A nanobody on a charged and greasy face of a RelE/ParE family toxin

The surface considered here poses a mixed chemical problem. The target is a type II toxin-antitoxin system toxin of the RelE/ParE family, from Caulobacteraceae, and the site combines an edge of strand with neighbouring helices. Leucines, valines and an isoleucine offer greasy surface that gains from being shielded from water, but arginines, a lysine and glutamates stand among them, and each of these charges is costly to bury without a partner. A binder must therefore cover the hydrophobic patches and answer the charges at the same time. The binder is a nanobody, a single antibody domain that reaches its target mainly through three loops, CDR1, CDR2 and CDR3. The structures and the binding outcomes below are all computed; none has been measured in an experiment.

Target sequence: MKRRVVLARAVERDLVRLSDFLAGKSPQAARRSADAIKAAVRSLETFALRGRVTASDLRELNVDFGRDGYVIQYRVEPEIVLVLRISHALEDREP

Starting nanobody: QVQLQESGGGLVQAGGSLRLSCAASGGTSSIYTMGWFRQAPGKEREFVAASFRLLNITYYADSVRGRFTISRDNAKNTVYLEMNSLKPEDTAVYYCAASQEMTLSLTSVEDYAFWGQGTQVTVSS

This is the structural model for those sequences.
């Protein structure tokens, strides 16, 4: 089953912040990070349950740990996956 | 509502280059994605390329990757498609499309609510 992936309004600010962060990197590193985020978010269309459950209706998907790791927080609904936040892994500071 | 106007189509020899433009008006501050589709006679409209406003995220169909480049001028609310190394198989009506939805699902016709009238590209052998 395939769900449409929708980004919540708060994600716009998250993406602006990530864009500013990536502006300080090489163009190639920035492109790799954007491609990783794109691929991970799109994978939720088909594999909505791949992220770990963090609360009753919340999930997290970790993307490319290490220097460029990101966390996608989302909720699965009958017809959509709602992405609530996207953050750099260092911002979370959780193990 | 959002209105889209394509320009830049025409006739070009195989191996040549062409640049398409699409200008958006109305509701443009909420446009997150602009992209290009094409339709050859007797075929379904197919995805070509798209640009998502944030993170400089772009998408390309495999058939055009490496030959076409999408770019965006947010100040002018305009998207461009630089088409190089054109082949007769690229002959089609090219349509500009736009979405006001915050999504990275950008490669299907149903992902876009707004469409231009199309511009003809003809690549002669």
């Amino acid at each position: 089953m395939k769900r449409r992936v929708v980004l919540a309004r708060a994600v716009e600010r998250d993406l602006v912040r990530l864009s500013d962060f990536l502006a300080g990197k090489s163009p190639q590193a920035a492109r790799r990070s954007a491609d990783a985020i794109k691929a991970a978010v799109r994978s939720l269309e088909t594999f909505a349950l791949r992220g770990r459950v963090t609360a009753s209706d919340l999930r997290e998907l970790n993307v490319d740990f290490g220097r460029d790791g990101y966390v996608i927080q989302y909720r699965v609904e009958p017809e959509i996956v709602l992405v609530l936040r996207i953050s750099h892994a260092l911002e979370d500071r959780e193990p | 509502q959002v209105q889209l106007q394509e320009s830049g189509g025409g006739l070009v020899q195989a191996g040549g280059s062409l640049r398409l433009s699409c200008a958006a008006s109305g509701g443009t501050s909420s446009i997150y994605t602009m992209g290009w589709f094409r339709q050859a006679p007797g075929k379904e409209r197919e995805f070509v390329a798209a640009s998502f406003r944030l993170l400089n995220i772009t998408y390309y169909a495999d058939s055009v990757r490496g030959r076409f480049t999408i770019s965006r001028d947010n100040a002018k609310n305009t998207v461009y498609l630089e088409m190089n190394s054109l082949k007769p198989e690229d002959t089609a009506v090219y349509y500009c499309a736009a979405s006001q939805e915050m999504t990275l699902s950008l490669t299907s016709v149903e992902d876009y609510a707004f469409w231009g009238q199309g511009t003809q590209v003809t690549v002669s052998s």

Residues are numbered sequentially along each chain as shown, not by an antibody scheme. In the starting model, CDR2 supplies much of the greasy contact: the binder's L54 lies against the target's E12 and L15, and its L55 against L15, L18, S19 and I37. CDR3 runs beside the target's strand, where the binder's M102 pairs backbone to backbone with L7, while its E101 and D111 both form salt bridges with R4. The binder's Y32, in CDR1, and R53, in CDR2, both reach E12. Each variant below is compared with the reference, meaning the best design so far.

The first variant carries T103->P in CDR3, and its modelled interaction gets much weaker. In the reference, the side chain of T103 hydrogen-bonds to the backbone of the target's V5. With proline the model no longer settles on a pose it can trust, so no replacement contact can be described. Proline has no hydroxyl and stiffens the chain, which probably suits this loop badly. The starting design remains the reference.

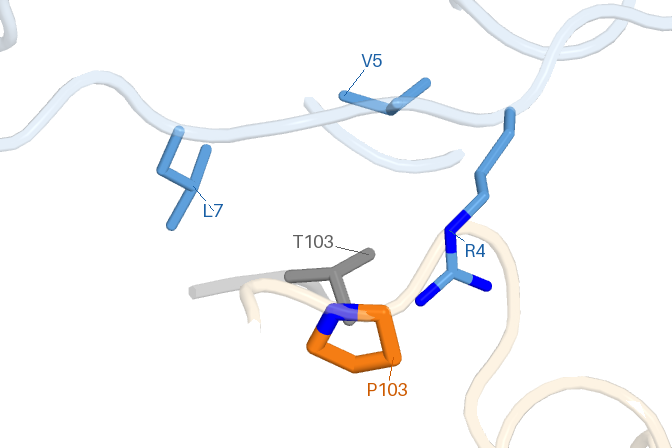
Close-up of T103->P, with the variant laid onto the earlier design's pose: the old side chain is gray, the new one orange, and the target's R4, V5 and L7 are blue. These views use one predicted model apiece and draw its polar contacts as dashes; the text goes by what most predictions agree on, which may be fewer bonds.

Y32->H, in CDR1, brings a predicted gain of clear size. The tyrosine hydrogen-bonds to the target's E12 and rests against it; the histidine makes only slight contact there. Elsewhere, the binder's N56 gains a backbone hydrogen bond to K38, and the backbone hydrogen bond of T58 moves from K38 to R42. The smaller histidine may let CDR2 sit differently, though the contacts do not fully account for the gain. Histidine at position 32 is carried forward in the new reference.

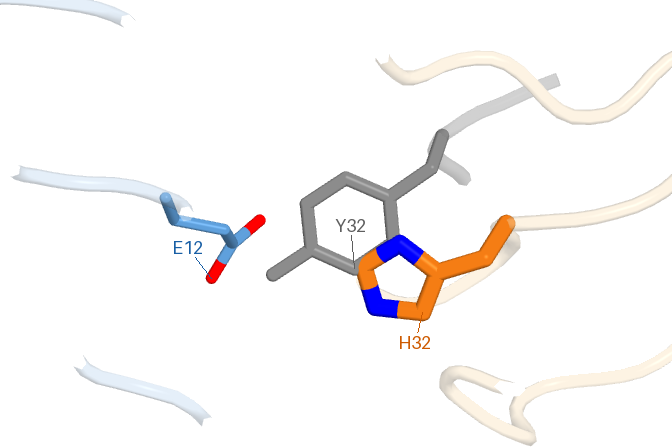
Close-up of Y32->H, with the target's E12.

The next variant tests N56->R in CDR2, and the result is a large predicted loss. N56 reaches the target's K38 through its backbone, not its side chain. Once arginine is in place, the model gives no pose that can be relied on. A likely reason is charge, since the edit sets a positive side chain close to the positive K38. The reference keeps N56.

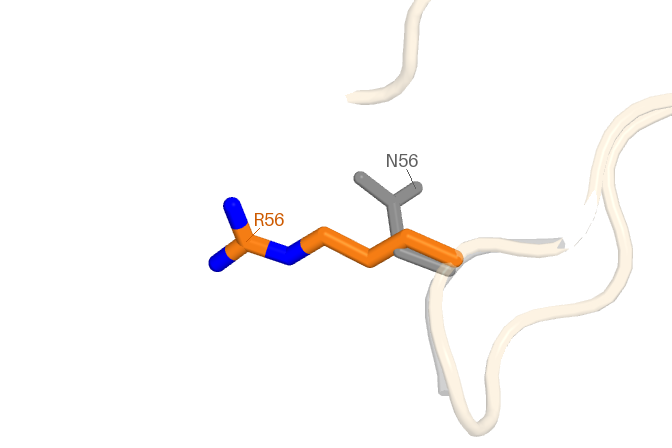
Close-up of N56->R, with the variant laid onto the earlier design's pose; no target residue is close enough to be drawn.

With Y59->E, at the end of CDR2, the modelled interaction gets weaker. The tyrosine hydrogen-bonds to the target's E45 and lies against it, whereas the glutamate forms salt bridges with K38 and R42. On paper that looks like a good exchange, but the whole pose shifts: the binder's N56 loses its backbone hydrogen bond to K38, I57 leaves R42, and F52 moves from L7 to L15. The new salt bridges apparently do not repay what the shift costs. The edit is dropped.

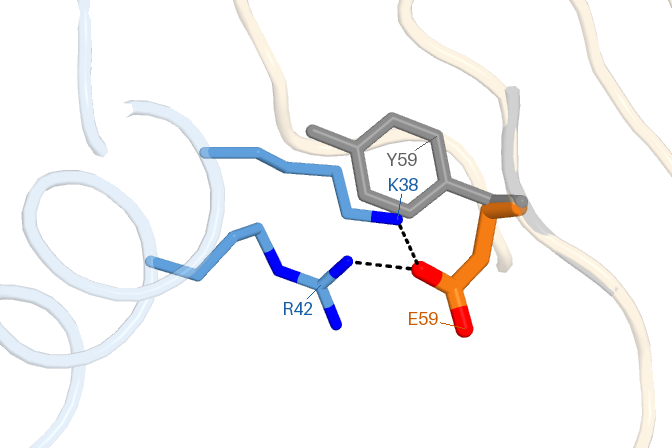
Close-up of Y59->E, with the old binder laid onto the new pose and the target's K38 and R42.

S105->Y, in CDR3, leaves the predicted binding essentially unchanged. The serine hardly meets the target's E45, while the tyrosine spreads over both R42 and E45. Against this, the binder's T58 loses its backbone hydrogen bond to R42 and I57 loses its contact with the same residue, although L55 gains a backbone hydrogen bond to K38. The gains and losses may simply cancel. Serine stays in the reference.

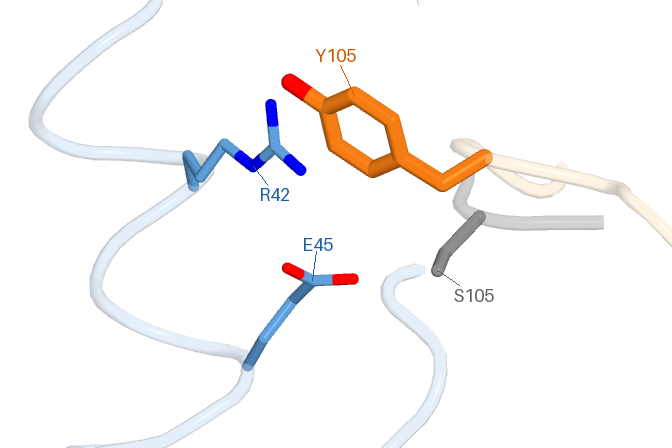
Close-up of S105->Y, with the target's R42 and E45.

The following variant places glutamine at a CDR3 leucine, L104->Q, and suffers a large predicted loss. Leucine and glutamine alike pair backbone to backbone with the target's V5 and touch its side chain, and the glutamine even adds a hydrogen bond to E45. The only contact listed as lost is that of the binder's I57 with R42. The contacts alone therefore do not explain so large a drop; the plausible inference is that a polar side chain is poorly placed against valine. L104 is retained.

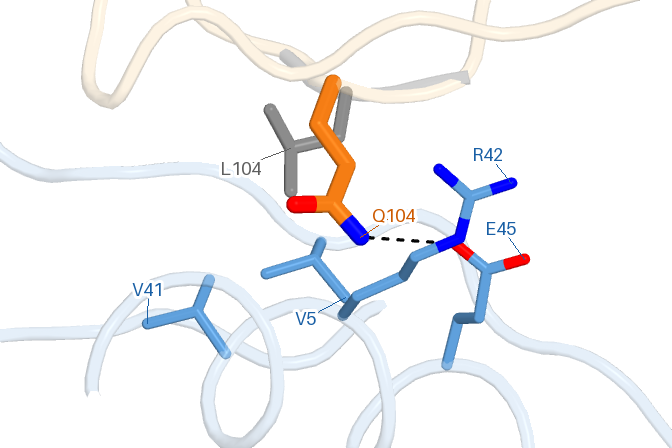
Close-up of L104->Q, with the target's V5, V41, R42 and E45.

S105->N returns to the neighbouring CDR3 position, and here too the prediction barely moves. Where the serine only grazes the target's E45, the asparagine hydrogen-bonds to it. The added bond brings no predicted benefit, perhaps because a polar group at this spot is already well served by water. The reference is unchanged.

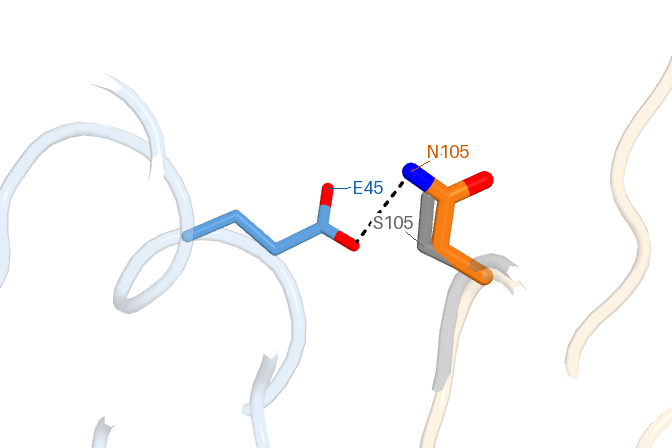
Close-up of S105->N, with the target's E45.

T58->Y, in CDR2, makes the modelled interaction much weaker. The backbone of T58 hydrogen-bonds to the target's R42; with tyrosine that bond is gone, and only a faint contact with K38 remains. The binder's T103 also changes its footing, trading its contacts with R4 and V6 for a hydrogen bond to the backbone of V5. The bulk of the aromatic ring probably disturbs the fit of the loop. T58 stays for now.

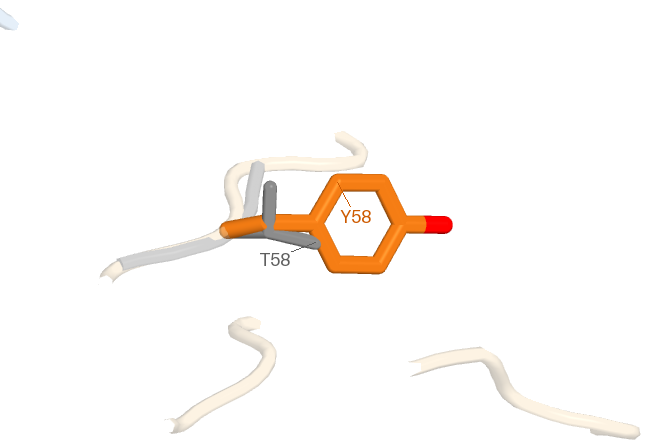
Close-up of T58->Y, with the old binder laid onto the new pose; no target residue is close enough to be drawn.

In the variant with D111->K, late in CDR3, the predicted loss is large. The aspartate forms a salt bridge with the target's R4. Lysine reverses the charge, so attraction would become repulsion, and the model finds no dependable pose. This is the simplest explanation, and the aspartate is kept.

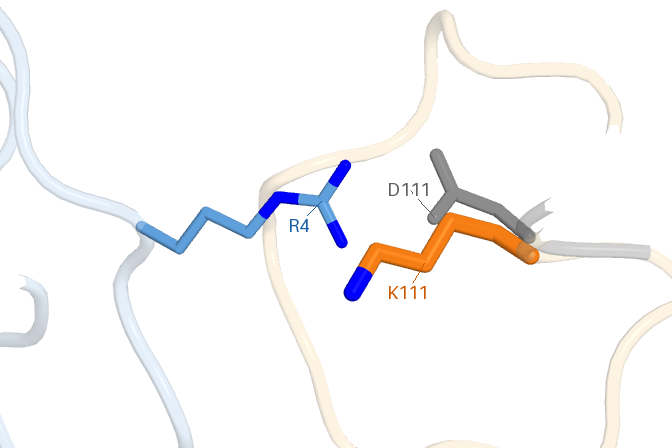
Close-up of D111->K, with the variant laid onto the earlier design's pose and the target's R4.

L55->Q, in CDR2, likewise gives a much weaker modelled interaction. In the reference the leucine sits among the target's L15, I37 and V41, an entirely greasy set of neighbours. Glutamine is of similar length but polar, and it would have to give up water there without an evident partner. No trustworthy pose results, and the reference still carries L55.

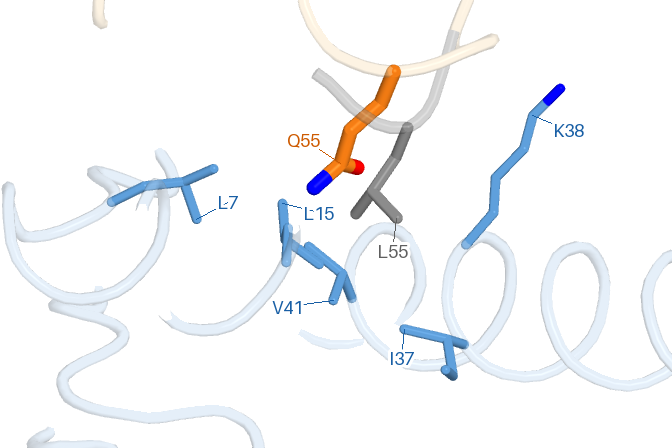
Close-up of L55->Q, with the variant laid onto the earlier design's pose and the target's L7, L15, I37, K38 and V41.

The adjacent CDR2 residue is changed by L54->N, and again a large loss is predicted. L54 lies against the target's L15 and the side chain of E12. Asparagine is shorter and polar, so it probably covers L15 poorly, and the model offers no convincing placement for the variant. The leucine is retained.

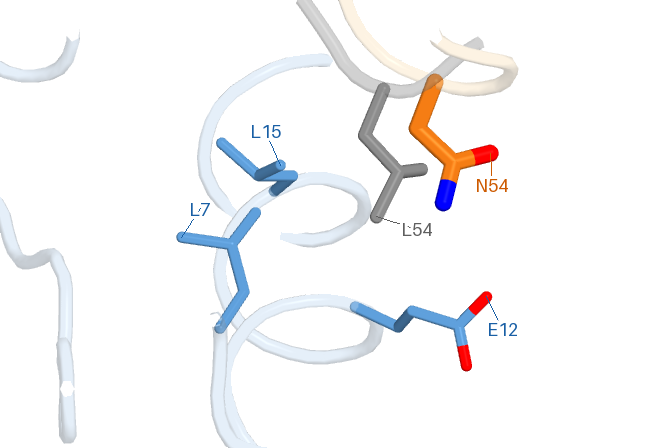
Close-up of L54->N, with the variant laid onto the earlier design's pose and the target's L7, E12 and L15.

T103->S, back in CDR3, has no appreciable predicted effect. The threonine touches the target's R4 and V6; the serine keeps R4 but loses V6, while the binder's L106 gains a contact with R4. The two side chains differ by a single methyl group, which fits so small a change. The reference keeps threonine.

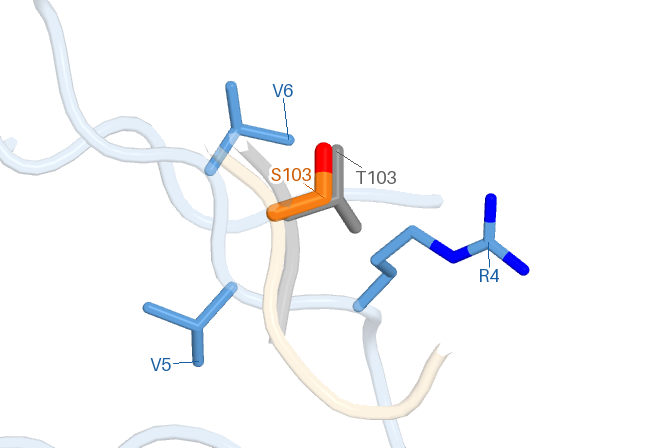
Close-up of T103->S, with the target's R4, V5 and V6.

T58->Q, in CDR2, yields a clear predicted gain. The backbone hydrogen bond from position 58 to the target's R42 is present before and after, and the glutamine side chain has no listed contact of its own. What changes is nearby, where the binder's L104 now also meets L7 and R42. Glutamine, flexible and without a ring, seems to be accommodated where tyrosine is not, but the source of the gain remains uncertain. Q58 joins H32 in the new reference.

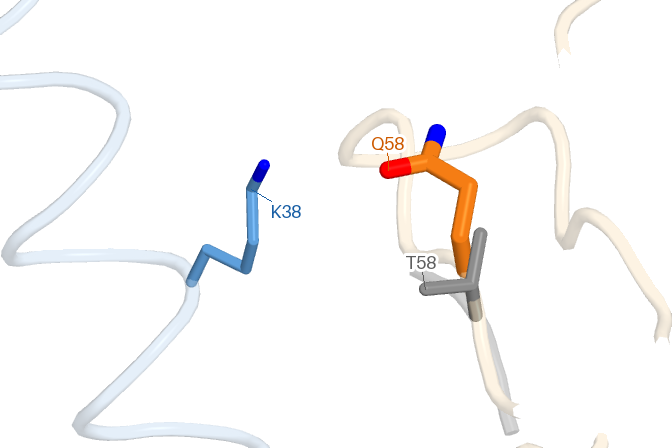
Close-up of T58->Q, with the target's K38.

M102->R, in CDR3, makes the modelled interaction stronger by a clear margin. Both residues pair backbone to backbone with the target's L7 and lie against L7 and R9. The arginine side chain adds a hydrogen bond to the backbone of L7, contacts with A8 and E12, and a salt bridge with E12. There are costs: the arginine sits close to the like-charged R9, the binder's R53 gives up its own salt bridge with E12, and Q58 loses its backbone hydrogen bond to R42. The new polar contacts probably outweigh these. R102 enters the reference.

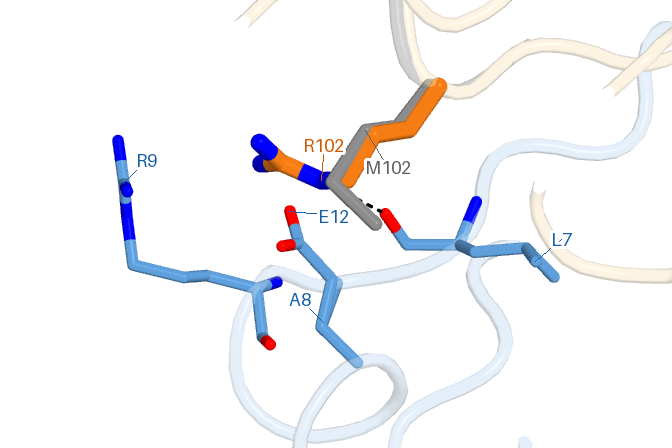
Close-up of M102->R, with the target's L7, A8, R9 and E12.

The variant with L55->P revisits the CDR2 leucine and shows a large predicted loss. In the current reference L55 nestles against the target's L7, L15 and V41. Proline is nonpolar too, so polarity cannot be the fault here; its smaller side chain and its stiffening of the loop are the likelier ones. The model reaches no pose worth trusting, and L55 remains.

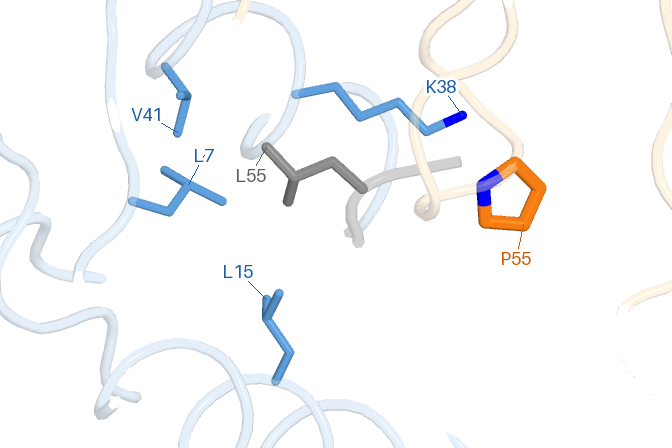
Close-up of L55->P, with the variant laid onto the earlier design's pose and the target's L7, L15, K38 and V41.

R102->Y, in CDR3, weakens the modelled interaction severely. The arginine's salt bridge with the target's E12 and its hydrogen bond to the backbone of L7 have no dependable counterpart, because the tyrosine variant gives no reliable pose. Lost charge cannot be the whole story, since the uncharged methionine was tolerated at this position; the rigid bulk of the ring may add to the problem. The reference keeps R102.

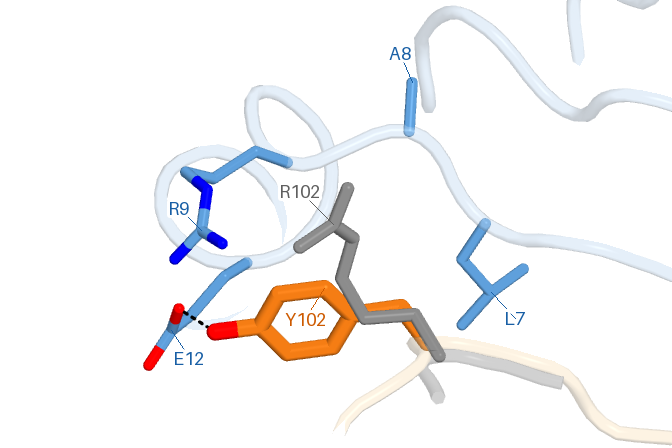
Close-up of R102->Y, with the target's L7, A8, R9 and E12.

The best design is therefore the starting nanobody with Y32->H, T58->Q and M102->R, and its modelled interaction is far stronger than that of the start, with a confidently predicted interface.

Final nanobody: QVQLQESGGGLVQAGGSLRLSCAASGGTSSIHTMGWFRQAPGKEREFVAASFRLLNIQYYADSVRGRFTISRDNAKNTVYLEMNSLKPEDTAVYYCAASQERTLSLTSVEDYAFWGQGTQVTVSS

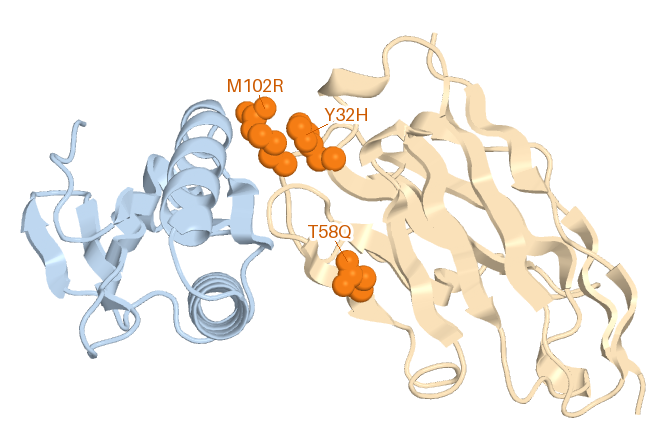
The whole final complex, with the target in pale blue, the binder in pale orange, and the side chains that differ from the start as orange spheres.

What this target wants, as far as the predictions show, is a greasy core with charges matched around it. The predictions favor leucine at positions 54, 55 and 104 of the binder, facing the target's L7, L15 and V41 together with V5. Polar replacements there cost a great deal, even when glutamine at 104 found a hydrogen bond, and proline at 55 fared no better. Position 111 calls for an acidic side chain to pair with R4, and reversing its charge is to be avoided. At 102 the predictions favor arginine, which can answer E12 and the backbone of L7; methionine is workable, tyrosine is not.

Other positions ask for restraint. At 103, threonine and serine serve about equally well, while proline does not. At 56, asparagine is preferred to an arginine that would crowd K38. At 58, glutamine is favored over threonine and tyrosine is to be avoided, and at 32 histidine is favored over tyrosine, although in neither case do the contacts fully say why. Position 105 tolerates serine, asparagine or tyrosine, so extra contact with E45 there appears to buy little. Glutamate at 59 carries a broader caution: new salt bridges with K38 and R42 did not make up for a shifted pose. A contact is best judged by what the rest of the interface gives up to make it.